Client: A glutamine in a loop of my target, a YkgJ family cysteine cluster protein from Actinoallomurus, pairs its backbone with a loop of a 63-residue minibinder.

The target is: MNGTAVNAAGCADCGGKCCREYQVGVTVRDVRVLAEGTAMRPSDFIRLLNTKKEGFRLRPDGPAKKLYLQRSAEDTGCVFLMEIASGRARCGVYAHRPLVCSTFPMSIQRGVVTLREDTVCGPDSWNLAAMDLPACRRELTHDDAARAEHREIIRAWNKRVDASGREASPQELYDYLMSYPLEATPQAHTEST

The starting design is: PRRLRLRPRRRRPSLDGDDGDIDDADAVAAAQERAADASYEEAMRVARELSRYLGVPFELELV

In silico complex, binder last:
């Protein structure tokens, strides 16, 4: 398994720009990777915010919720951002980062890996020609699959809530997410096919 | 006596590009009601809690 992050070169000198400036929406698979890799509970690092899109409901007629990483108590950035020195920071869970973090600022459009526009990093911070584009494509494809998986889990959970008719707690939701049968992650250290 | 108002700052975008609408007008109104006549320290606490809840920075303004 290749452990080198596809965006490692850009993160090496970063002061945590995306960790500070963005809200980090995550998939159930991301939550699972974080919880298992850190031995933390989802309640320690996840918050539930309203969304008008498809999301988890805690009661049949309740608002849809999206999973986000929690922010620090002082609202200075992601809960996992570790301040090292003035202007320097590191992700405290680097090896277990959500896929949106580990592939930032890349996206994939019509099969082509591109740099996202209007990001906090600016276009001059990244050089696509120097990046391992096949690995970027694999990781972005994994994220797409995880997002589809996430939507299936939302539907399964909401069906249970609708059938029970009672309000569930966030902890009940998190327990469900941690026990949900996920498919095995493809081991994708192959550039050749 | 002057009153304190919670002012939202520019919403932080979602890193995944799927911001959705995280507008919770009832939560904002309830926080505003508590902050308006509160001490500055209490109003700051309300602003921080609301900011963390919504993911949108709020500041205090004298009105």
């Amino acid at each position: 398994m290749n452990g080198t992050a596809v965006n490692a070169a850009g993160c090496a000198d970063c002061g945590g720009k995306c960790c500070r400036e963005y809200q980090v929406g995550v998939t159930v698979r991301d939550v699972r990777v974080l919880a298992e890799g850190t031995a933390m509970r989802p309640s320690d690092f996840i918050r539930l915010l309203n969304t008008k899109k498809e999301g988890f409901r805690l009661r049949p007629d309740g608002p849809a919720k999206k999973l986000y990483l929690q922010r620090s108590a002082e609202d200075t950035g992601c809960v996992f951002l570790m301040e090292i020195a003035s202007g320097r920071a590191r992700c405290g869970v680097y090896a277990h980062r959500p896929l949106v973090c580990s592939t930032f600022p890349m996206s994939i459009q019509r099969g082509v890996v591109t740099l996202r526009e209007d990001t906090v990093c600016g276009p001059d911070s990244w050089n696509l020609a120097a990046m391992d584009l096949p690995a970027c494509r694999r990781e972005l494809t994994h994220d797409d699959a995880a997002r589809a998986e996430h939507r299936e889990i939302i539907r399964a959970w909401n069906k249970r809530v609708d059938a029970s008719g009672r309000e569930a707690s966030p902890q009940e939701l998190y327990d469900y997410l941690m026990s949900y049968p996920l498919e095995a992650t493809p081991q994708a250290h192959t550039e050749s096919t | 006596p002057r009153r304190l108002r919670l002012r939202p700052r520019r919403r932080r975008p979602s890193l995944d590009g799927d911001d959705g609408d995280i507008d919770d007008a009832d939560a904002v109104a309830a926080a505003q009601e508590r902050a308006a006549d509160a001490s500055y320290e209490e109003a700051m606490r309300v602003a921080r809690e609301l900011s963390r809840y919504l993911g949108v920075p709020f500041e205090l303004e004298l009105v």

How should I read the variants?

Consultant: All structures and binding outcomes here are computational estimates, and none has been measured. Each swap changes the binder, and each variant is compared with the working design, the best so far.

Client: What does L15V do in that binder loop?

Consultant: Predicted binding is reduced. Binder Leu15 nestles among target Tyr22, Val24, Val100, Cys101 and Phe104, while its backbone hydrogen-bonds to target Gln23 and Arg116. The variant cannot be placed reliably. Valine, shorter and branched nearer the backbone, probably fills this hydrophobic pocket less well.

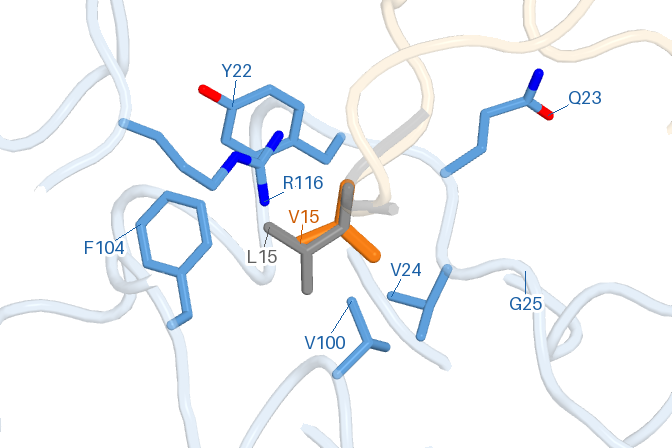
L15V is shown near target Tyr22, Val24, Val100 and Phe104, with the old side chain gray, the new one orange and target residues blue. These views use one predicted model apiece and draw its polar contacts as dashes; the text follows the consensus of the predictions, so the two can differ.

Client: And S14F+R52E, in the loop and second helix?

Consultant: The pair is predicted to be deleterious, leaving no dependable bound arrangement. Binder Ser14 only grazes the target, while Arg52 rests against target Ala73 and makes a backbone hydrogen bond to target Arg47. Either added bulk or reversed charge could be responsible.

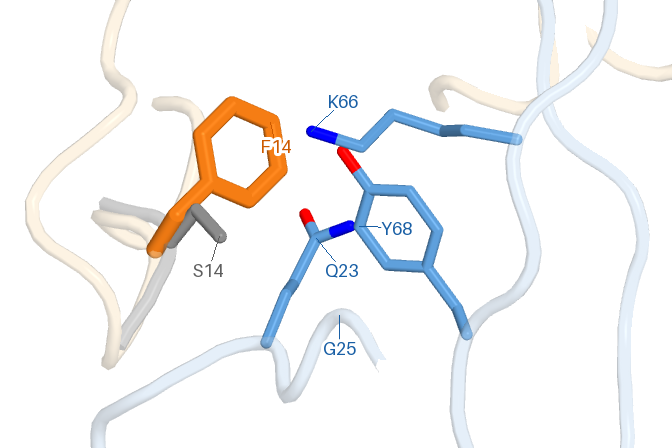
S14F is shown with target Gln23, Lys66 and Tyr68.

Client: What about the loop swaps R12E+D16P?

Consultant: Predicted affinity is lower. Binder Arg12 forms a salt bridge with target Asp75, and binder Asp16 with target Lys66 and Arg147. Neither replacement can keep those pairings, a plausible cost, though the variant's own contacts are uncertain.

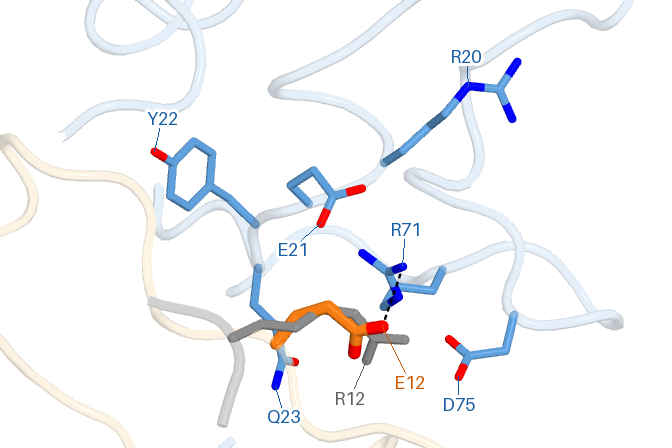
R12E is shown with target Glu21, Arg71 and Asp75.

Client: How does D19F fare, further along the loop?

Consultant: The modelled interface deteriorates, and the binder's placement becomes unreliable. Its Asp19 merely brushes target Tyr68, so the existing contacts offer little explanation.

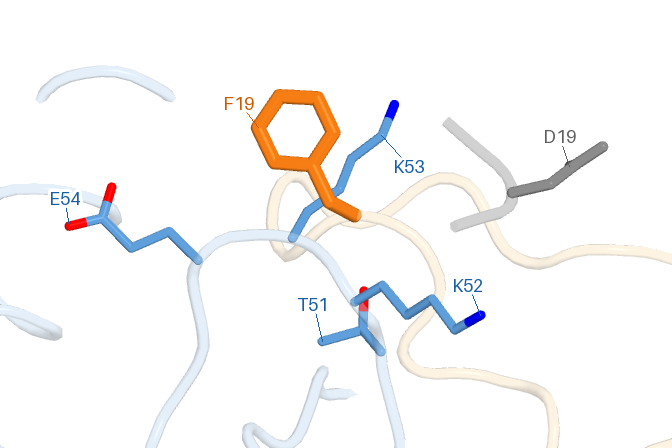
D19F is overlaid on the earlier design's pose, near target Thr51, Lys52 and Lys53.

Client: What happens with R48H+Y53H in the second helix?

Consultant: Predicted binding is essentially unchanged. Binder position 48 trades a salt bridge with target Glu74 for packing against Glu74 and Asp75, and binder His53 keeps a faint contact with target Leu49. That salt bridge appears dispensable, but neither swap is kept.

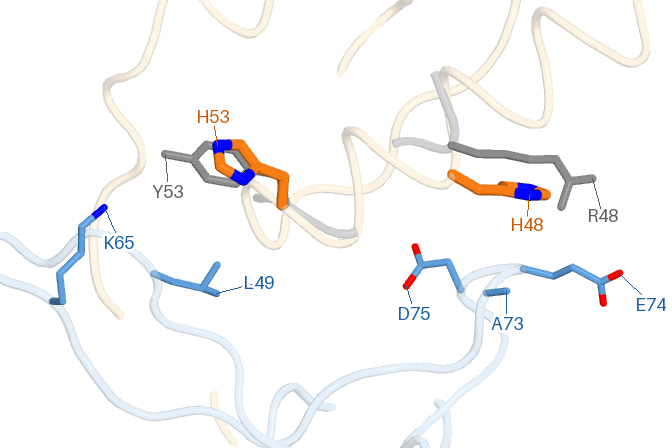
R48H+Y53H is shown with target Leu49, Glu74 and Asp75.

Client: And G20A, back in the loop?

Consultant: It is predicted to be neutral and is not retained. Binder Gly20 lightly meets target Thr51, and alanine also skims Asn50 and Lys52. Binder Asp21 loses its packing against that lysine at no evident cost.

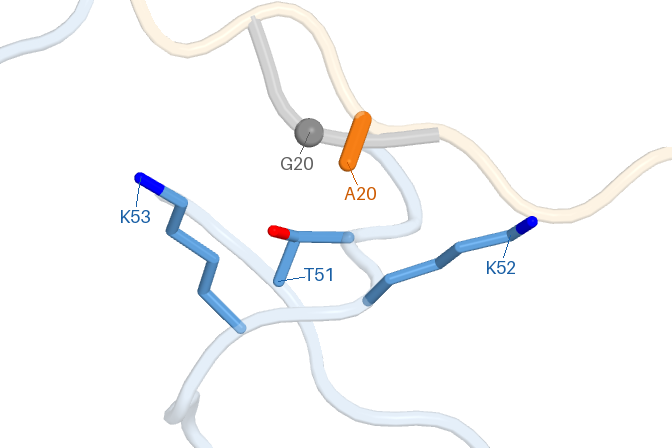
G20A is shown with target Thr51, Lys52 and Lys53.

Client: What about the same substitution nearby, G17A?

Consultant: Here predicted binding is reduced. Binder Gly17 has only a glancing contact with target Arg116, and the variant has no trustworthy placement. The contacts do not reveal why.

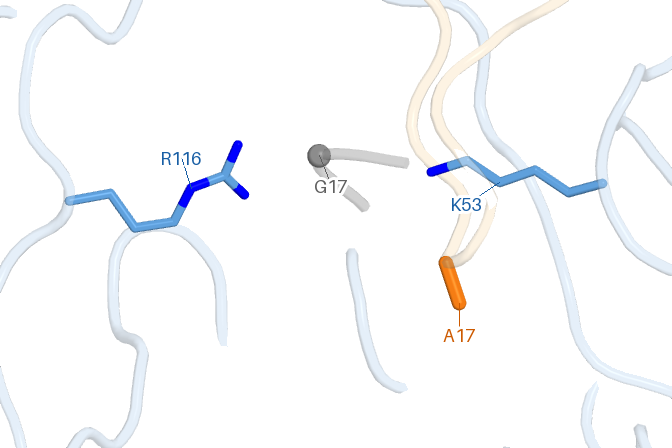
G17A is overlaid on the earlier design's pose, near target Lys53 and Arg116.

Client: How does R12G+D16F compare?

Consultant: Predicted affinity is lower, with an uncertain bound geometry. As with R12E+D16P, the binder loses the charges that pair with target Asp75, Lys66 and Arg147. At least one position probably matters, but neither variant separates them.

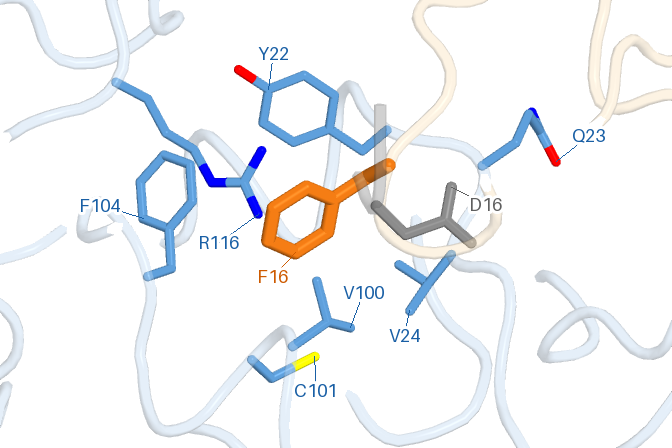
D16F is shown with target Tyr22, Val100, Phe104 and Arg116.

Client: What does L4W do in the first strand?

Consultant: The modelled interface holds about level. Neither side chain steadily contacts the target, although binder Asp23 gains a backbone hydrogen bond to target Asn50. The starting sequence remains the working design.

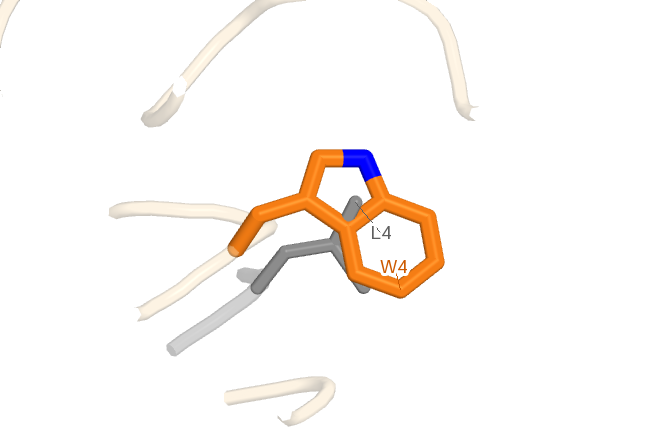
L4W is shown with no target residue close enough to draw.

Client: And D18R+D26E, in the loop and first helix?

Consultant: Predicted binding is greatly improved, and this becomes the working design. Binder position 18 gives up a salt bridge with target Lys53 and lies against target Arg147 instead. Arginines can stack despite their like charges, and target Asp143 and Asp144 may compensate.

Binder Glu26, one carbon longer than aspartate, gains a hydrogen bond to target Asn50, while binder Asp21 gains backbone hydrogen bonds with target Thr51 and Lys52. Neither swap can be credited alone.

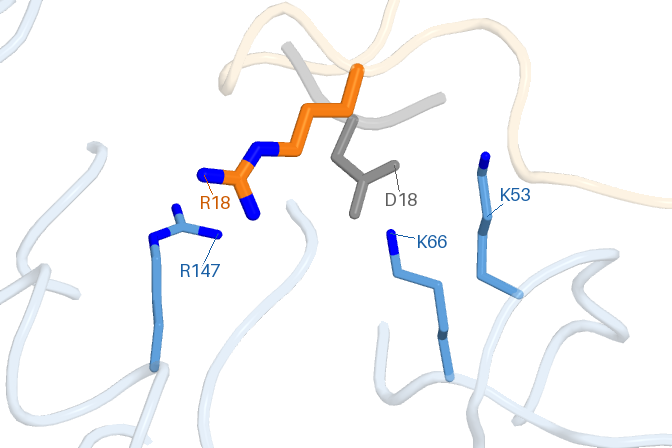
D18R is shown with target Lys53, Lys66 and Arg147.

Client: From there, what does R12D+Y53N do?

Consultant: Predicted affinity is much lower, and no reliable complex emerges. In the working design, binder Arg12 lies against target Arg71, while binder Tyr53 covers target Leu49 and hydrogen-bonds to the backbone of target Leu48. Asparagine lacks tyrosine's reach and ring, but the charge reversal could also contribute.

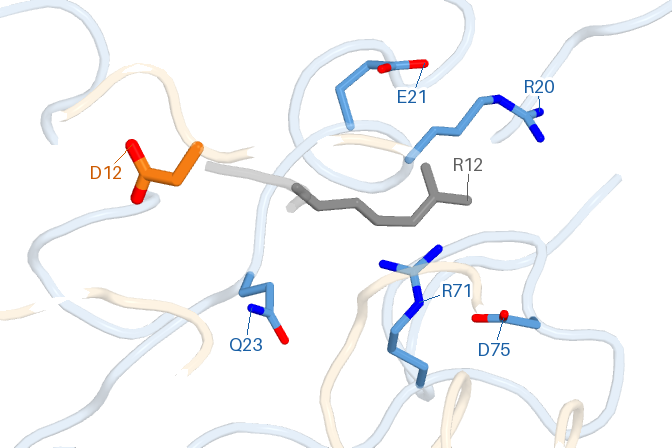
R12D is overlaid on the earlier design's pose, near target Glu21, Arg71 and Asp75.

Client: What about R11K in the loop?

Consultant: It is predicted to be strongly deleterious, leaving the binder's position unresolved. Binder Arg11 only brushes target Gln23, and lysine preserves the charge, so the contacts do not explain this loss.

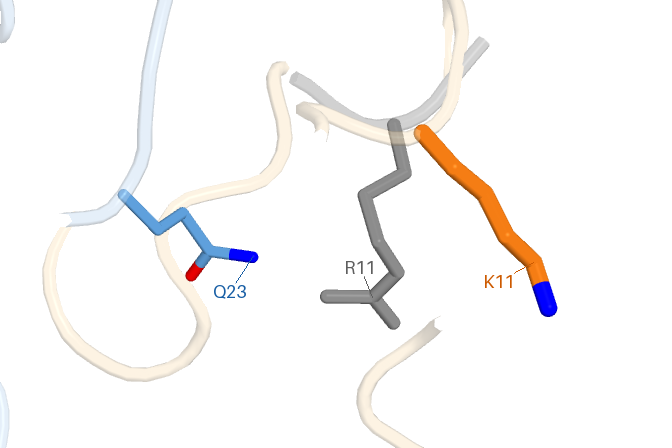
R11K is shown with target Gln23.

Client: And L15A?

Consultant: Predicted binding is reduced. Binder Ala15 keeps the backbone hydrogen bonds and still meets target Tyr22, Val24 and Val100, but no longer reaches Cys101 or Phe104. Together with L15V, this suggests that the pocket rewards leucine's length.

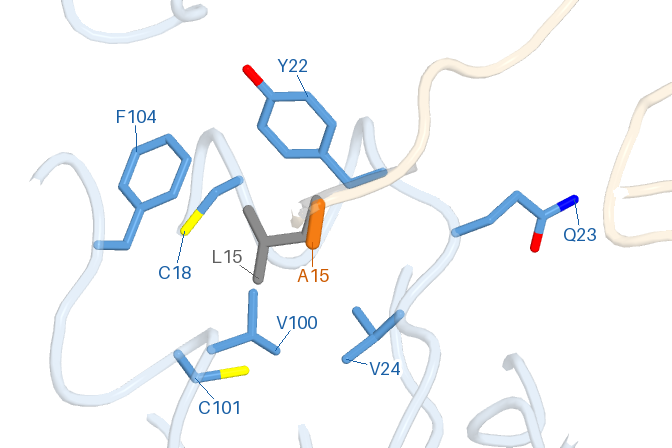
L15A is shown with target Tyr22, Val24, Val100, Cys101 and Phe104.

Client: How does G17S fare?

Consultant: Predicted affinity stays about the same, so the swap is not kept. Serine, like glycine, just grazes target Arg116. Binder Arg12 regains its salt bridge with target Asp75 while binder Asp21 loses its backbone hydrogen bonds, possibly an even trade.

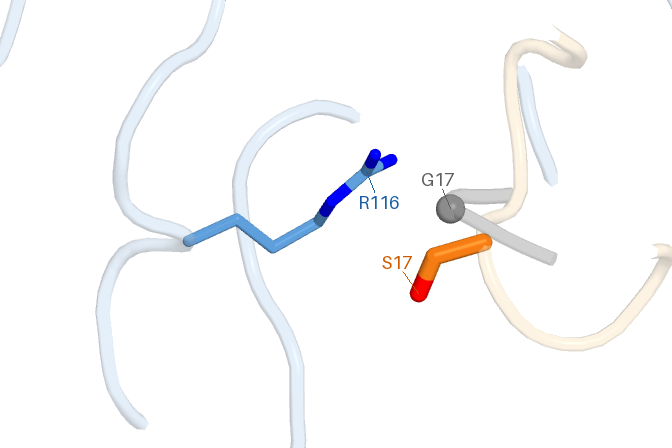
G17S is shown with target Arg116.

Client: And G17P?

Consultant: The modelled interface improves, and Pro17 joins the working design. It presses against target Arg116, which glycine hardly reaches. Binder Arg10 gains a salt bridge with target Glu21, and binder Arg12 a hydrogen bond to the backbone of target Arg20, although binder Asp21 loses contacts.

Proline's ring may supply both packing and a suitable loop shape. Simply replacing glycine seems insufficient, since serine is predicted to be neutral and alanine, in the starting design, deleterious.

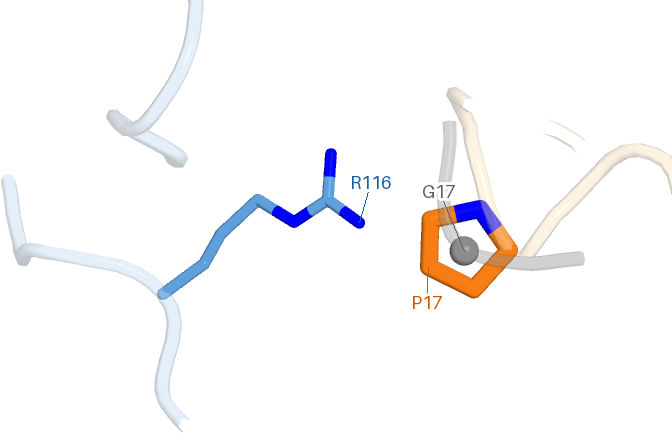
G17P is shown with target Arg116.

Client: What does V56N do, in the loop after the second helix?

Consultant: It is predicted to be beneficial and is carried forward. Binder Val56 only skims target Gln23 and Asp75, whereas asparagine hydrogen-bonds to Gln23. An amide probably suits this polar patch better than a hydrocarbon. Binder Arg12 also shifts from a salt bridge with target Glu21 to packing against it.

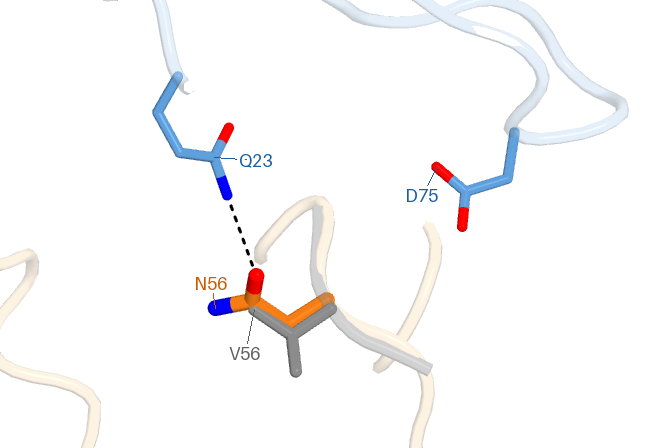
V56N is shown with target Gln23 and Asp75.

Client: And E26R in the first helix?

Consultant: Predicted affinity is lower, so binder Glu26 stays. Arginine loses the hydrogen bond to target Asn50 and settles against target Pro63, close to target Arg59. The lost bond and charge repulsion may both contribute.

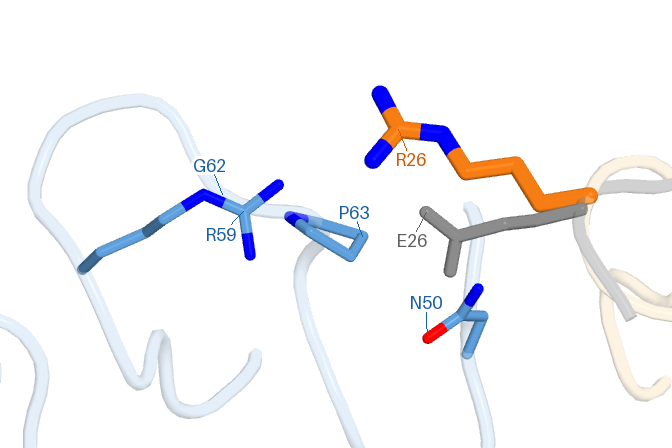
E26R is shown with target Asn50, Arg59 and Pro63.

Client: Which design comes out best overall?

Consultant: The one carrying G17P+D18R+D26E+V56N. Its predicted binding is greatly improved over the start, and its interface is modelled with confidence.

Its sequence is: PRRLRLRPRRRRPSLDPRDGDIDDAEAVAAAQERAADASYEEAMRVARELSRYLGNPFELELV

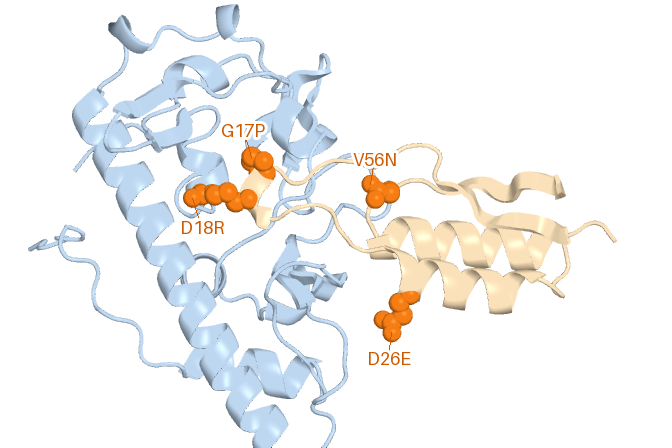
The final complex is shown with the target pale blue, the binder pale orange and side chains that differ from the start as orange spheres.

Client: So what does this target want from a binder?

Consultant: The predictions favor a loop whose Pro13 and Leu15 pair with the backbone of target Gln23, with the leucine reaching target Cys101 and Phe104. They also favor proline at binder position 17, against target Arg116, and asparagine at 56, hydrogen-bonded to target Gln23.

Around that core, the best model matches charges locally. Binder Arg10 and Arg12 pair with target Glu21 and Asp75, and binder Arg18 with target Asp143 and Asp144. Binder Asp16 and Asp19 engage target Arg147, and binder Asp23 meets target Lys52. Binder Glu26 reaches target Asn50, while binder Tyr53 lays its ring on target Leu49. Most of these contributions are not isolated by single swaps.

The predictions argue against shortening binder Leu15, or placing lysine at 11, alanine at 17, phenylalanine at 19 or arginine at 26. They also disfavor S14F+R52E and each paired swap that removes binder Arg12.